The target was the ribonuclease P protein component from unclassified Gammaproteobacteria.

Target sequence: MSLRRAGPRDASACPSSGVPGRRKRFAKQSRLDHPLEFKRVFRSSHRSVDRLFVAVARVNDKEQARLGLAISKKWVKKAVVRNRLKRQIRESFRKHQTQLAGLDIVVMTNRAPGQPSNKQISESLQNHWLTLLKKCEQSSSQ

Starting antibody Fv, with heavy (HC) and light (LC) chains each numbered sequentially: VH: EVQLVESGGGLVQPGGSLRLSCAASGFTSKASIIHWVRQAPGKGLEWVASISTSTGSTYYADSVKGRFTISADTSKNTAYLQMNSLRAEDTAVYYCARFLRPWKQYWGQGTLVTVSS VL: DIQMTQSPSSLSASVGDRVTITCRASQRVYDNSFLAWYQQKPGKAPKLLIYSDVILKSGVPSRFSGSRSGTDFTLTISSLQPEDFATYYCQQQHSWFQFTFGQGTKVEIK

Computed backbone of the complex, before any changes:
Amino acid sequence: MSLRRAGPRDASACPSSGVPGRRKRFAKQSRLDHPLEFKRVFRSSHRSVDRLFVAVARVNDKEQARLGLAISKKWVKKAVVRNRLKRQIRESFRKHQTQLAGLDIVVMTNRAPGQPSNKQISESLQNHWLTLLKKCEQSSSQ
Amino acid sequence: EVQLVESGGGLVQPGGSLRLSCAASGFTSKASIIHWVRQAPGKGLEWVASISTSTGSTYYADSVKGRFTISADTSKNTAYLQMNSLRAEDTAVYYCARFLRPWKQYWGQGTLVTVSS
Amino acid sequence: DIQMTQSPSSLSASVGDRVTITCRASQRVYDNSFLAWYQQKPGKAPKLLIYSDVILKSGVPSRFSGSRSGTDFTLTISSLQPEDFATYYCQQQHSWFQFTFGQGTKVEIK
């Protein structure tokens, strides 16, 4: 995974890399990969649903956001399509990771997402991130 | 209750040094980024420095780089700003702030630093 | 570094007026960046109103709202109240560790 050219999210300022110009990688600490971690999110989570995705989140006890993916073979048959969706979700997450700090998030496809464009995927995910942030704040001990 | 309390401000001559402290109490999480933000009299807010308490990484505004050092002692729940080679333009109220979530920020009351002959 | 140009620098308004404050980022805002709006009263630390460009913080009155169009960000107070006379700052966080504040907008009673 590669970061974009220099801009407001300068890759050289990112704490995950020591090499200037290198793209920010999807760090291992930013992954949900244990079944228990997925179960915690599903049990005590807030949902955001649209035609393309179902996204769920809960507040975590860490300083950074974490992402899990559950892209079903049942709804997305071709592996190349599943891998494209996974790549797009990870890229959108990386781009918004500062805003998502303190959330554990799982993204799933909805039934029959079709063949969405990159723009459709990006806009869907941006709306999901904002919705999850709002819901997680409203339920916090504030 | 959750509080941040700054201390160590005062009057100092140009070229002098001061150390500011930011004592935290009531926090249950140790992992955070701590910021120093200053405000010159009658002026706006200016970010000064940040530290990640989990990695120890430090970051500085260009205006203070090489002169100021941010640090933290997690065992005392305290962050510090060591200010050396002070100049008149460093005169400001210095706030510490702790951001746990995008929506959950804590700010201290501020401590005044005056750099004058 | 990103510069935030906030306008107006001050305004006079009456209770009940609609107030609009604008921030413009000097550079195109890309990934991992978001803008916040703060209220500050004399002798007090800033208070967060809006985070992630447009999200109203819980507990902040619904008369406050934020919007974004490209590099232009707007704070709106739909019906100004006596407690809203304060100075307002936008703040861009463009990484884990670097903020840029606007110059501030003082909202005064007419």

All structures and binding outcomes below were predicted by computation, and none was measured.

The first candidate changed LC phenylalanine 34 to valine, which was predicted neither to help nor to hurt binding. In CDR-L1, the phenylalanine had packed against target Thr98 and Gln99, whereas the smaller valine reached only Gln99. The binder shifted, bringing HC Ile33 and HC Ser52 into contact with target Glu63, which may have offset the loss. The starting design remained the parent sequence.

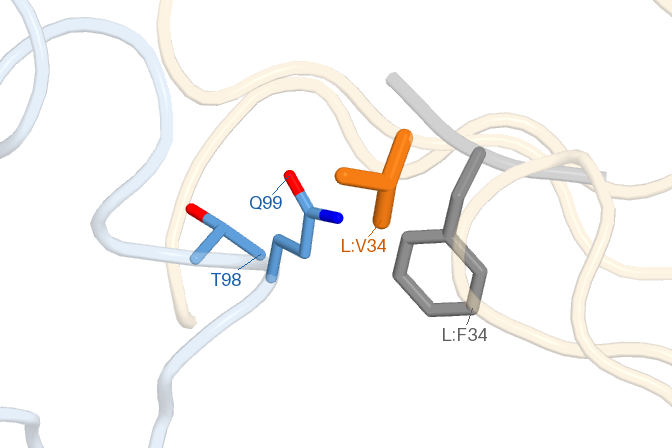
LC phenylalanine 34 to valine beside target Thr98 and Gln99, with the old side chain gray, the new one orange and target residues blue. The close-ups each come from a single predicted structure, whose polar contacts are dashed; some don't hold up in repeat predictions, and the text doesn't count them.

The model indicated that LC tyrosine 30 to phenylalanine left the strength of the interface intact. Although the pose moved, neither ring made a lasting target contact from this CDR-L1 position, so the hydroxyl group appeared dispensable. The substitution was not retained.

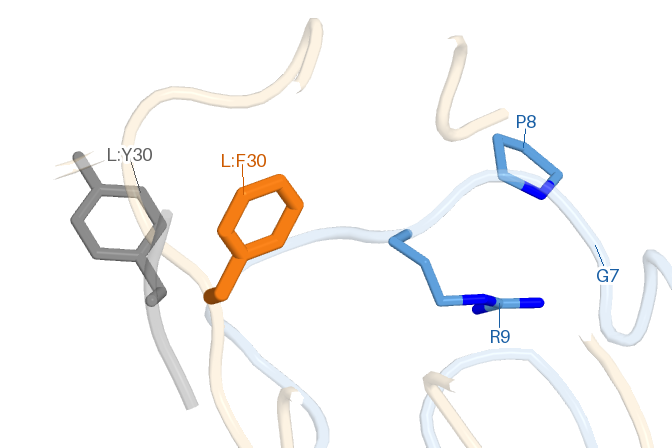
LC tyrosine 30 to phenylalanine, with target Gly7, Pro8 and Arg9.

Once LC asparagine 32 was changed to serine, the predicted interaction persisted at similar strength. This CDR-L1 asparagine had hydrogen-bonded to the backbone of target Lys95, Gln97 and Thr98 and to the Thr98 side chain. In a shifted pose, serine merely grazed Lys95. The contacts did not explain why losing this network cost so little. The parent sequence was kept.

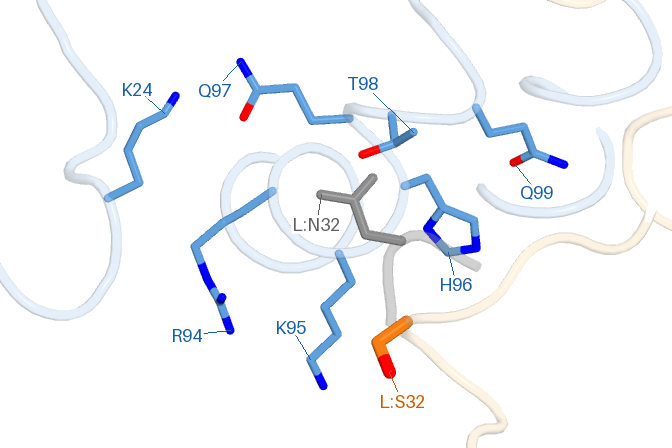
LC asparagine 32 to serine, with the target segment from Arg94 to Gln99.

Modelled binding remained comparable after substitution of HC serine 52 to threonine in CDR-H2. Serine had no stable partner, and threonine only brushed target Glu63. As the binder moved, HC Ala31 met target Lys62, and the backbones of HC Thr53 and HC Ser54 hydrogen-bonded to Glu63. These additions brought no clear advantage, and the candidate was set aside.

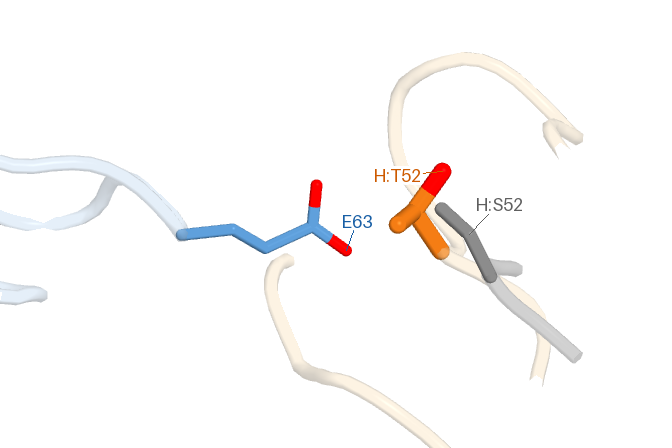
HC serine 52 to threonine, with target Glu63.

The next candidate combined HC serine 54 to alanine, LC aspartate 31 to glycine and LC lysine 57 to phenylalanine, which the model estimated to diminish binding greatly. LC Asp31 in CDR-L1 had formed a salt bridge with target Arg94, while LC Lys57 had only skimmed target Glu137 and HC Ser54 had lacked a consistent contact. No reliable pose emerged. Loss of the salt bridge or added loop flexibility from glycine may have contributed, but the effects could not be separated, and all were discarded.

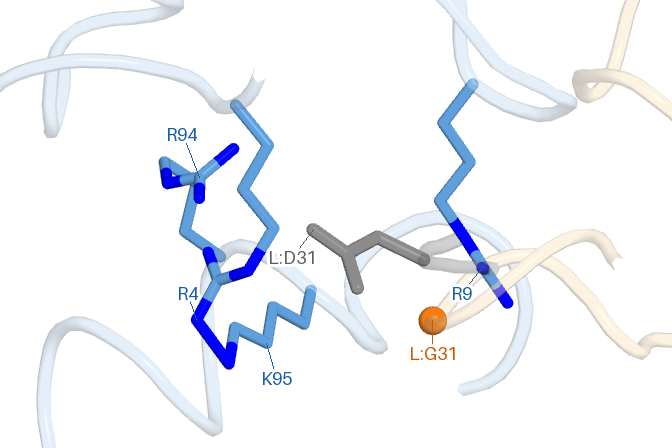
LC aspartate 31 to glycine, overlaid on the parent pose, with target Arg4, Arg9, Arg94 and Lys95.

Binding was next evaluated for HC lysine 104 to phenylalanine, LC tyrosine 30 to serine and LC glutamine 93 to phenylalanine, which together were predicted to hurt it severely. The binder adopted a different pose. HC position 104 in CDR-H3 lost its faint contact with target Ser141 and Gln142, and LC position 30 stayed unengaged. LC position 93 in CDR-L3 exchanged a marginal contact with target Thr98 for packing against Leu130. The rearrangement could not be traced to any one substitution, and the parent sequence stood.

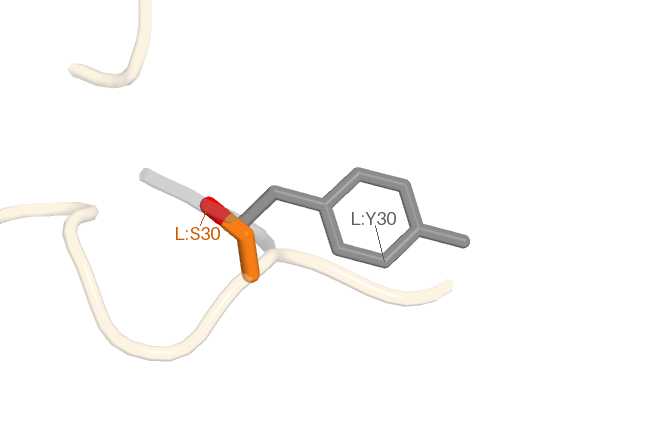
LC tyrosine 30 to serine, with the parent overlaid on the new pose and no target residue near enough to draw.

According to the model, LC asparagine 32 to glutamate left the interface about as strong as before. The hydrogen bonds to target Lys95, Gln97 and Thr98 disappeared, and in the shifted pose the glutamate backbone bonded to target Arg4. Like the serine variant, this suggested that the asparagine was replaceable despite its extensive contacts. Glutamate was not adopted.

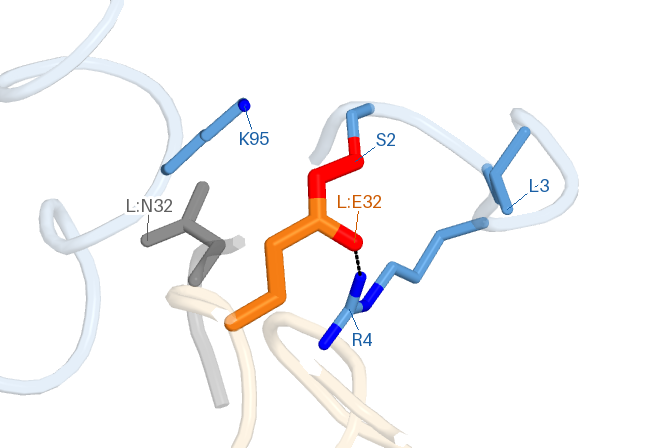
LC asparagine 32 to glutamate, with the parent overlaid on the new pose near target Ser2, Leu3, Arg4 and Lys95.

When LC tryptophan 96 was changed to isoleucine, the predicted interaction strengthened. From CDR-L3, tryptophan had rested only on target Gln64, whereas isoleucine packed against Glu63, Gln64 and Thr98. The accompanying shift let HC Ile33 pack against Glu63 while HC Ser52 and the backbone of HC Ser54 hydrogen-bonded to it. Removing the broad, rigid indole plausibly allowed both chains to settle around this target loop. This candidate became the parent sequence.

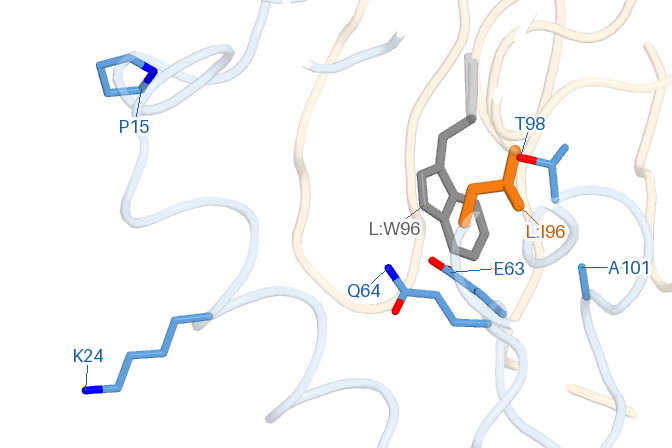
LC tryptophan 96 to isoleucine, with target Glu63, Gln64, Thr98 and Ala101.

After the combined substitution of LC tyrosine 30 to tryptophan, LC asparagine 32 to serine and LC serine 52 to leucine, computed binding deteriorated sharply. In the parent, LC Asn32 had engaged target Lys95, Gln97 and Thr98, LC Ser52 in CDR-L2 had lain against target Gln99, and LC Tyr30 had no persistent partner. The candidate could not be placed with confidence and was dropped. Because serine at LC position 32 had been tolerated in the earlier parent, crowding by the larger residues was a possible but untested cause.

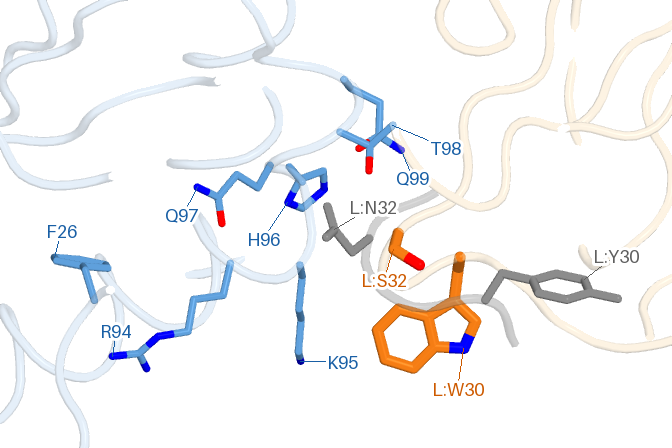
LC asparagine 32 to serine and LC tyrosine 30 to tryptophan, with target Phe26 and Arg94 to Gln99.

The model estimated that HC arginine 101 to alanine did not appreciably change binding. The CDR-H3 arginine had packed against target Val59, while alanine made only glancing contact with target Ala101. The pose adjusted around target Glu63, which lost packing from HC Ile33 and bonds from HC Ser52 and HC Ser54, but gained a salt bridge with HC Arg98 and a bond to the HC Ile33 backbone. These exchanges may have balanced. The parent sequence was unchanged.

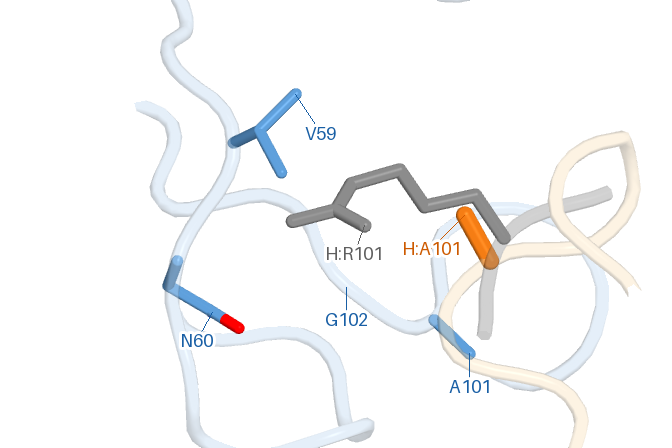
HC arginine 101 to alanine, with target Val59, Asn60, Ala101 and Gly102.

Binding was then evaluated for LC tyrosine 51 to lysine, which hurt it greatly in the prediction. This framework tyrosine had both hydrogen-bonded to and packed against target Glu137, and with lysine no dependable pose was found. Although lysine offered a complementary charge, its flexible chain apparently could not replace a rigid ring that supplied a packing surface and a positioned hydroxyl. Tyrosine was retained.

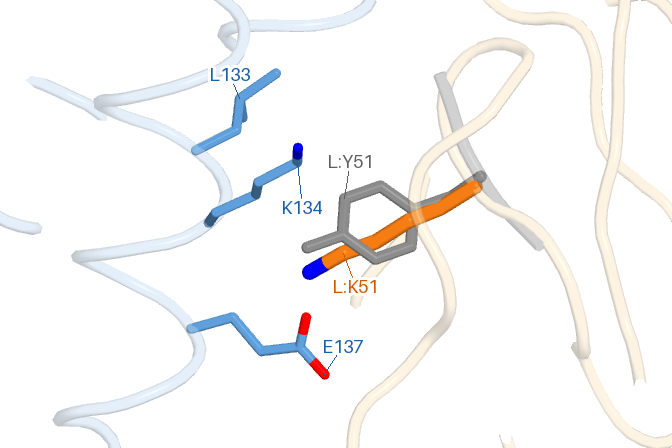
LC tyrosine 51 to lysine, overlaid on the parent pose, with target Leu133, Lys134 and Glu137.

The model indicated that LC aspartate 31 to glutamate, LC isoleucine 55 to leucine and LC phenylalanine 97 to tyrosine together strengthened the interface. The longer LC Glu31 packed against target Lys95, which aspartate had only grazed in this parent, although it also approached the like charge of target Glu91. LC Leu55 in CDR-L2 kept contact with target Leu130 and Leu133 but not Lys134, and LC Tyr97 in CDR-L3 remained peripheral.

As the pose shifted, hydrogen bonds formed from LC Asn32 to the target Arg94 backbone, from the LC Leu56 backbone to target Lys134, and from LC Ser58 to target Glu137, while LC Val54 and LC Ser58 lost packing. These conservative substitutions may have refined the fit against the target helices, though none could be credited alone. All were carried into the new parent sequence.

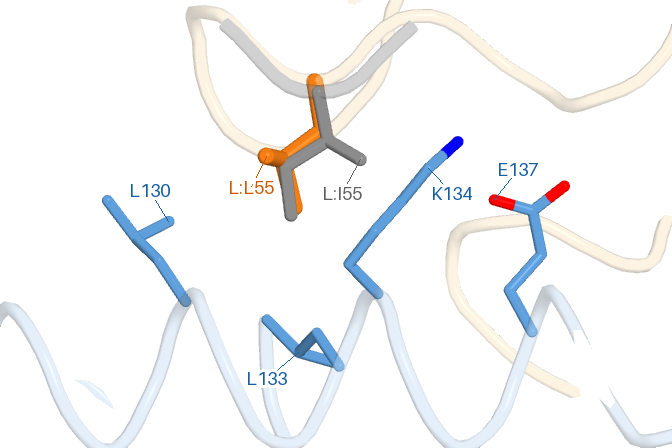
LC isoleucine 55 to leucine, with target Leu130, Leu133, Lys134 and Glu137.

Once HC lysine 104 to histidine, LC glutamine 93 to phenylalanine and LC isoleucine 96 to arginine were introduced, the computed interaction persisted essentially unaltered. HC His104 lost the lysine's packing against target Gln142, and LC position 93 still only brushed target Thr98. LC Arg96 preserved the isoleucine's contacts, reached target Ala101 and hydrogen-bonded to the target Glu63 backbone, suggesting that its aliphatic stem could fill a similar role. The candidate was not taken forward.

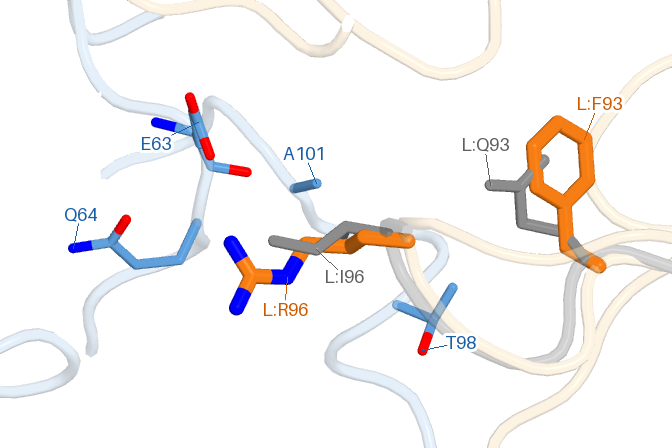
LC isoleucine 96 to arginine and LC glutamine 93 to phenylalanine, with target Glu63, Gln64, Thr98 and Ala101.

After substitution of LC tyrosine 97 to aspartate, predicted binding deteriorated. Tyrosine had lightly touched target Glu63 and Gln64, and aspartate held no stable contact. The binder shifted, breaking hydrogen bonds from the HC Ser54 backbone to Glu63 and from LC Asn32 to the backbone of target Arg94 and Gln97. An aromatic ring here may have supported CDR-L3, or the added negative charge may have been unfavorable near Glu63. The parent sequence was kept.

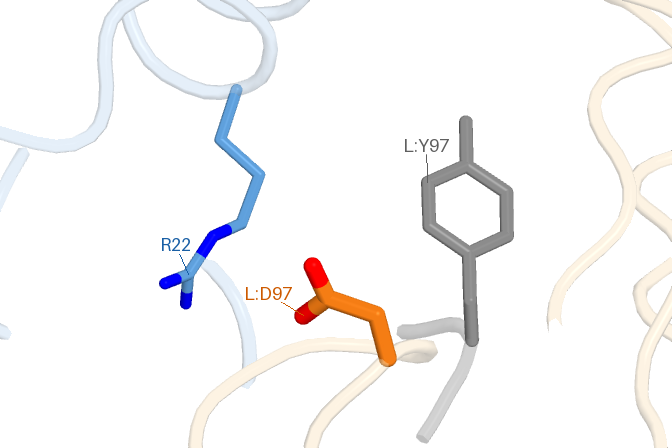
LC tyrosine 97 to aspartate, with the parent overlaid on the new pose near target Arg22.

By the model's estimate, LC glutamine 98 to valine made little difference to binding. Neither residue consistently reached the target from this CDR-L3 position. HC Lys104 lost its packing against target Gln142, suggesting that this contact at the target's terminus mattered little. Valine was not adopted.

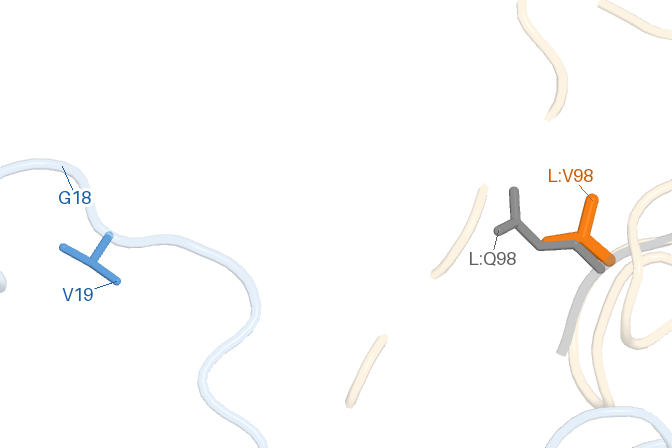
LC glutamine 98 to valine, with target Gly18 and Val19.

Binding was also evaluated for HC isoleucine 33 to serine, which neither helped nor hurt in the model. The smaller CDR-H1 residue kept only slight contact with target Glu63, and LC Ile96 lost its packing against target Glu63 and Thr98. Compensation may have come from new hydrogen bonds joining HC Thr53 to Glu63 and HC Arg101 to the target Asn60 backbone. The parent sequence stood.

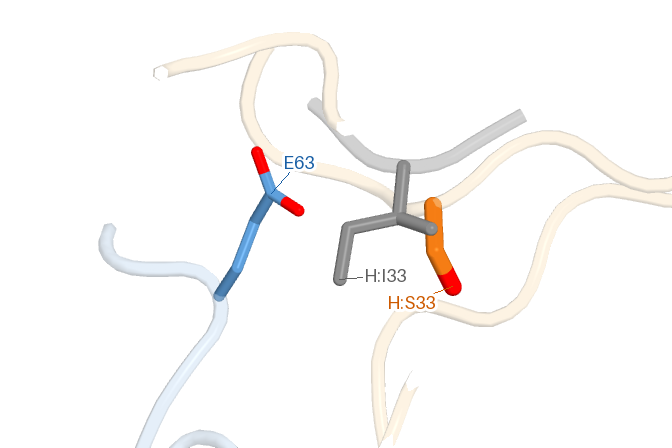
HC isoleucine 33 to serine, with target Glu63.

The model indicated that HC serine 32 to threonine, HC serine 54 to aspartate and LC leucine 55 to phenylalanine together weakened the interface greatly. HC Ser54 had hydrogen-bonded to target Glu63 through both backbone and side chain, whereas aspartate only grazed target Gln29. In the shifted pose, HC Ser52 also lost Glu63, although HC Thr32 and HC Arg98 engaged it. LC Phe55 still packed against target Leu130 and Leu133 and added Lys134. Repulsion between HC Asp54 and target Glu63 was a plausible cause but was not isolated. The candidate was discarded.

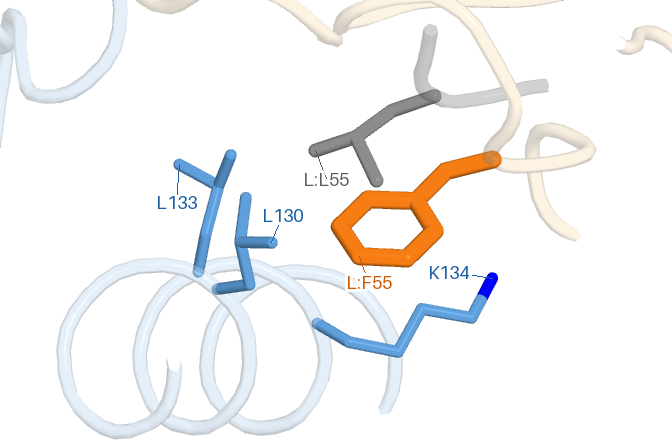
LC leucine 55 to phenylalanine, with target Leu130, Leu133 and Lys134.

The best design carried LC aspartate 31 to glutamate, LC isoleucine 55 to leucine, LC tryptophan 96 to isoleucine and LC phenylalanine 97 to tyrosine. It was predicted to bind far better than the starting design, with a confidently modelled interface.

Final sequence: VH: EVQLVESGGGLVQPGGSLRLSCAASGFTSKASIIHWVRQAPGKGLEWVASISTSTGSTYYADSVKGRFTISADTSKNTAYLQMNSLRAEDTAVYYCARFLRPWKQYWGQGTLVTVSS VL: DIQMTQSPSSLSASVGDRVTITCRASQRVYENSFLAWYQQKPGKAPKLLIYSDVLLKSGVPSRFSGSRSGTDFTLTISSLQPEDFATYYCQQQHSIYQFTFGQGTKVEIK

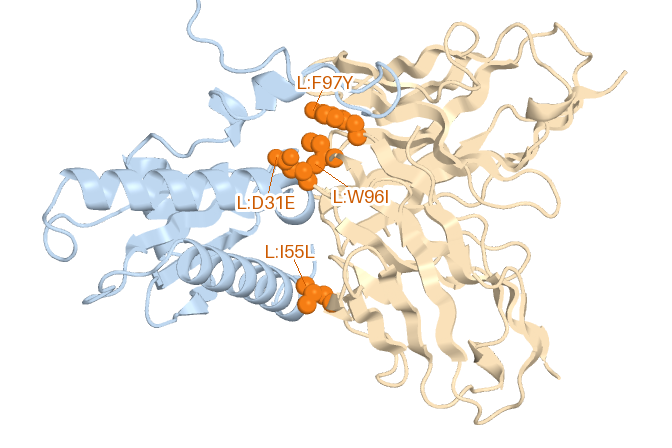
The final complex, with the target pale blue, the binder pale orange and side chains that differ from the start shown as orange spheres.

Overall, the predictions favored a binder that spanned three target patches. On the helical surface from Leu130 to Glu137, they favored tyrosine at LC position 51, supported by hydrogen bonds from LC Ser58 to target Glu137. An aliphatic residue at LC position 55 covered target Leu130 and Leu133, and HC Trp103, which was never varied, packed alongside. At the target loop bearing Glu63 and Gln64, they preferred isoleucine to tryptophan at LC position 96, with arginine tolerated in combination. Small, neutral hydrogen-bond donors at HC positions 52 and 54 and an aromatic residue at LC position 97 suited this patch. Along target Arg94 to Gln99, contact came mainly from LC Glu31, LC Asn32, LC Phe34, LC Ser52 and HC Pro102, although LC positions 32 and 34 each tolerated replacement in the starting design.

The predictions argued most directly against lysine at LC position 51 and aspartate at LC position 97. More tentatively, because these appeared only in combinations, they disfavored an acidic residue at HC position 54, glycine at LC position 31 and added bulk at LC position 52.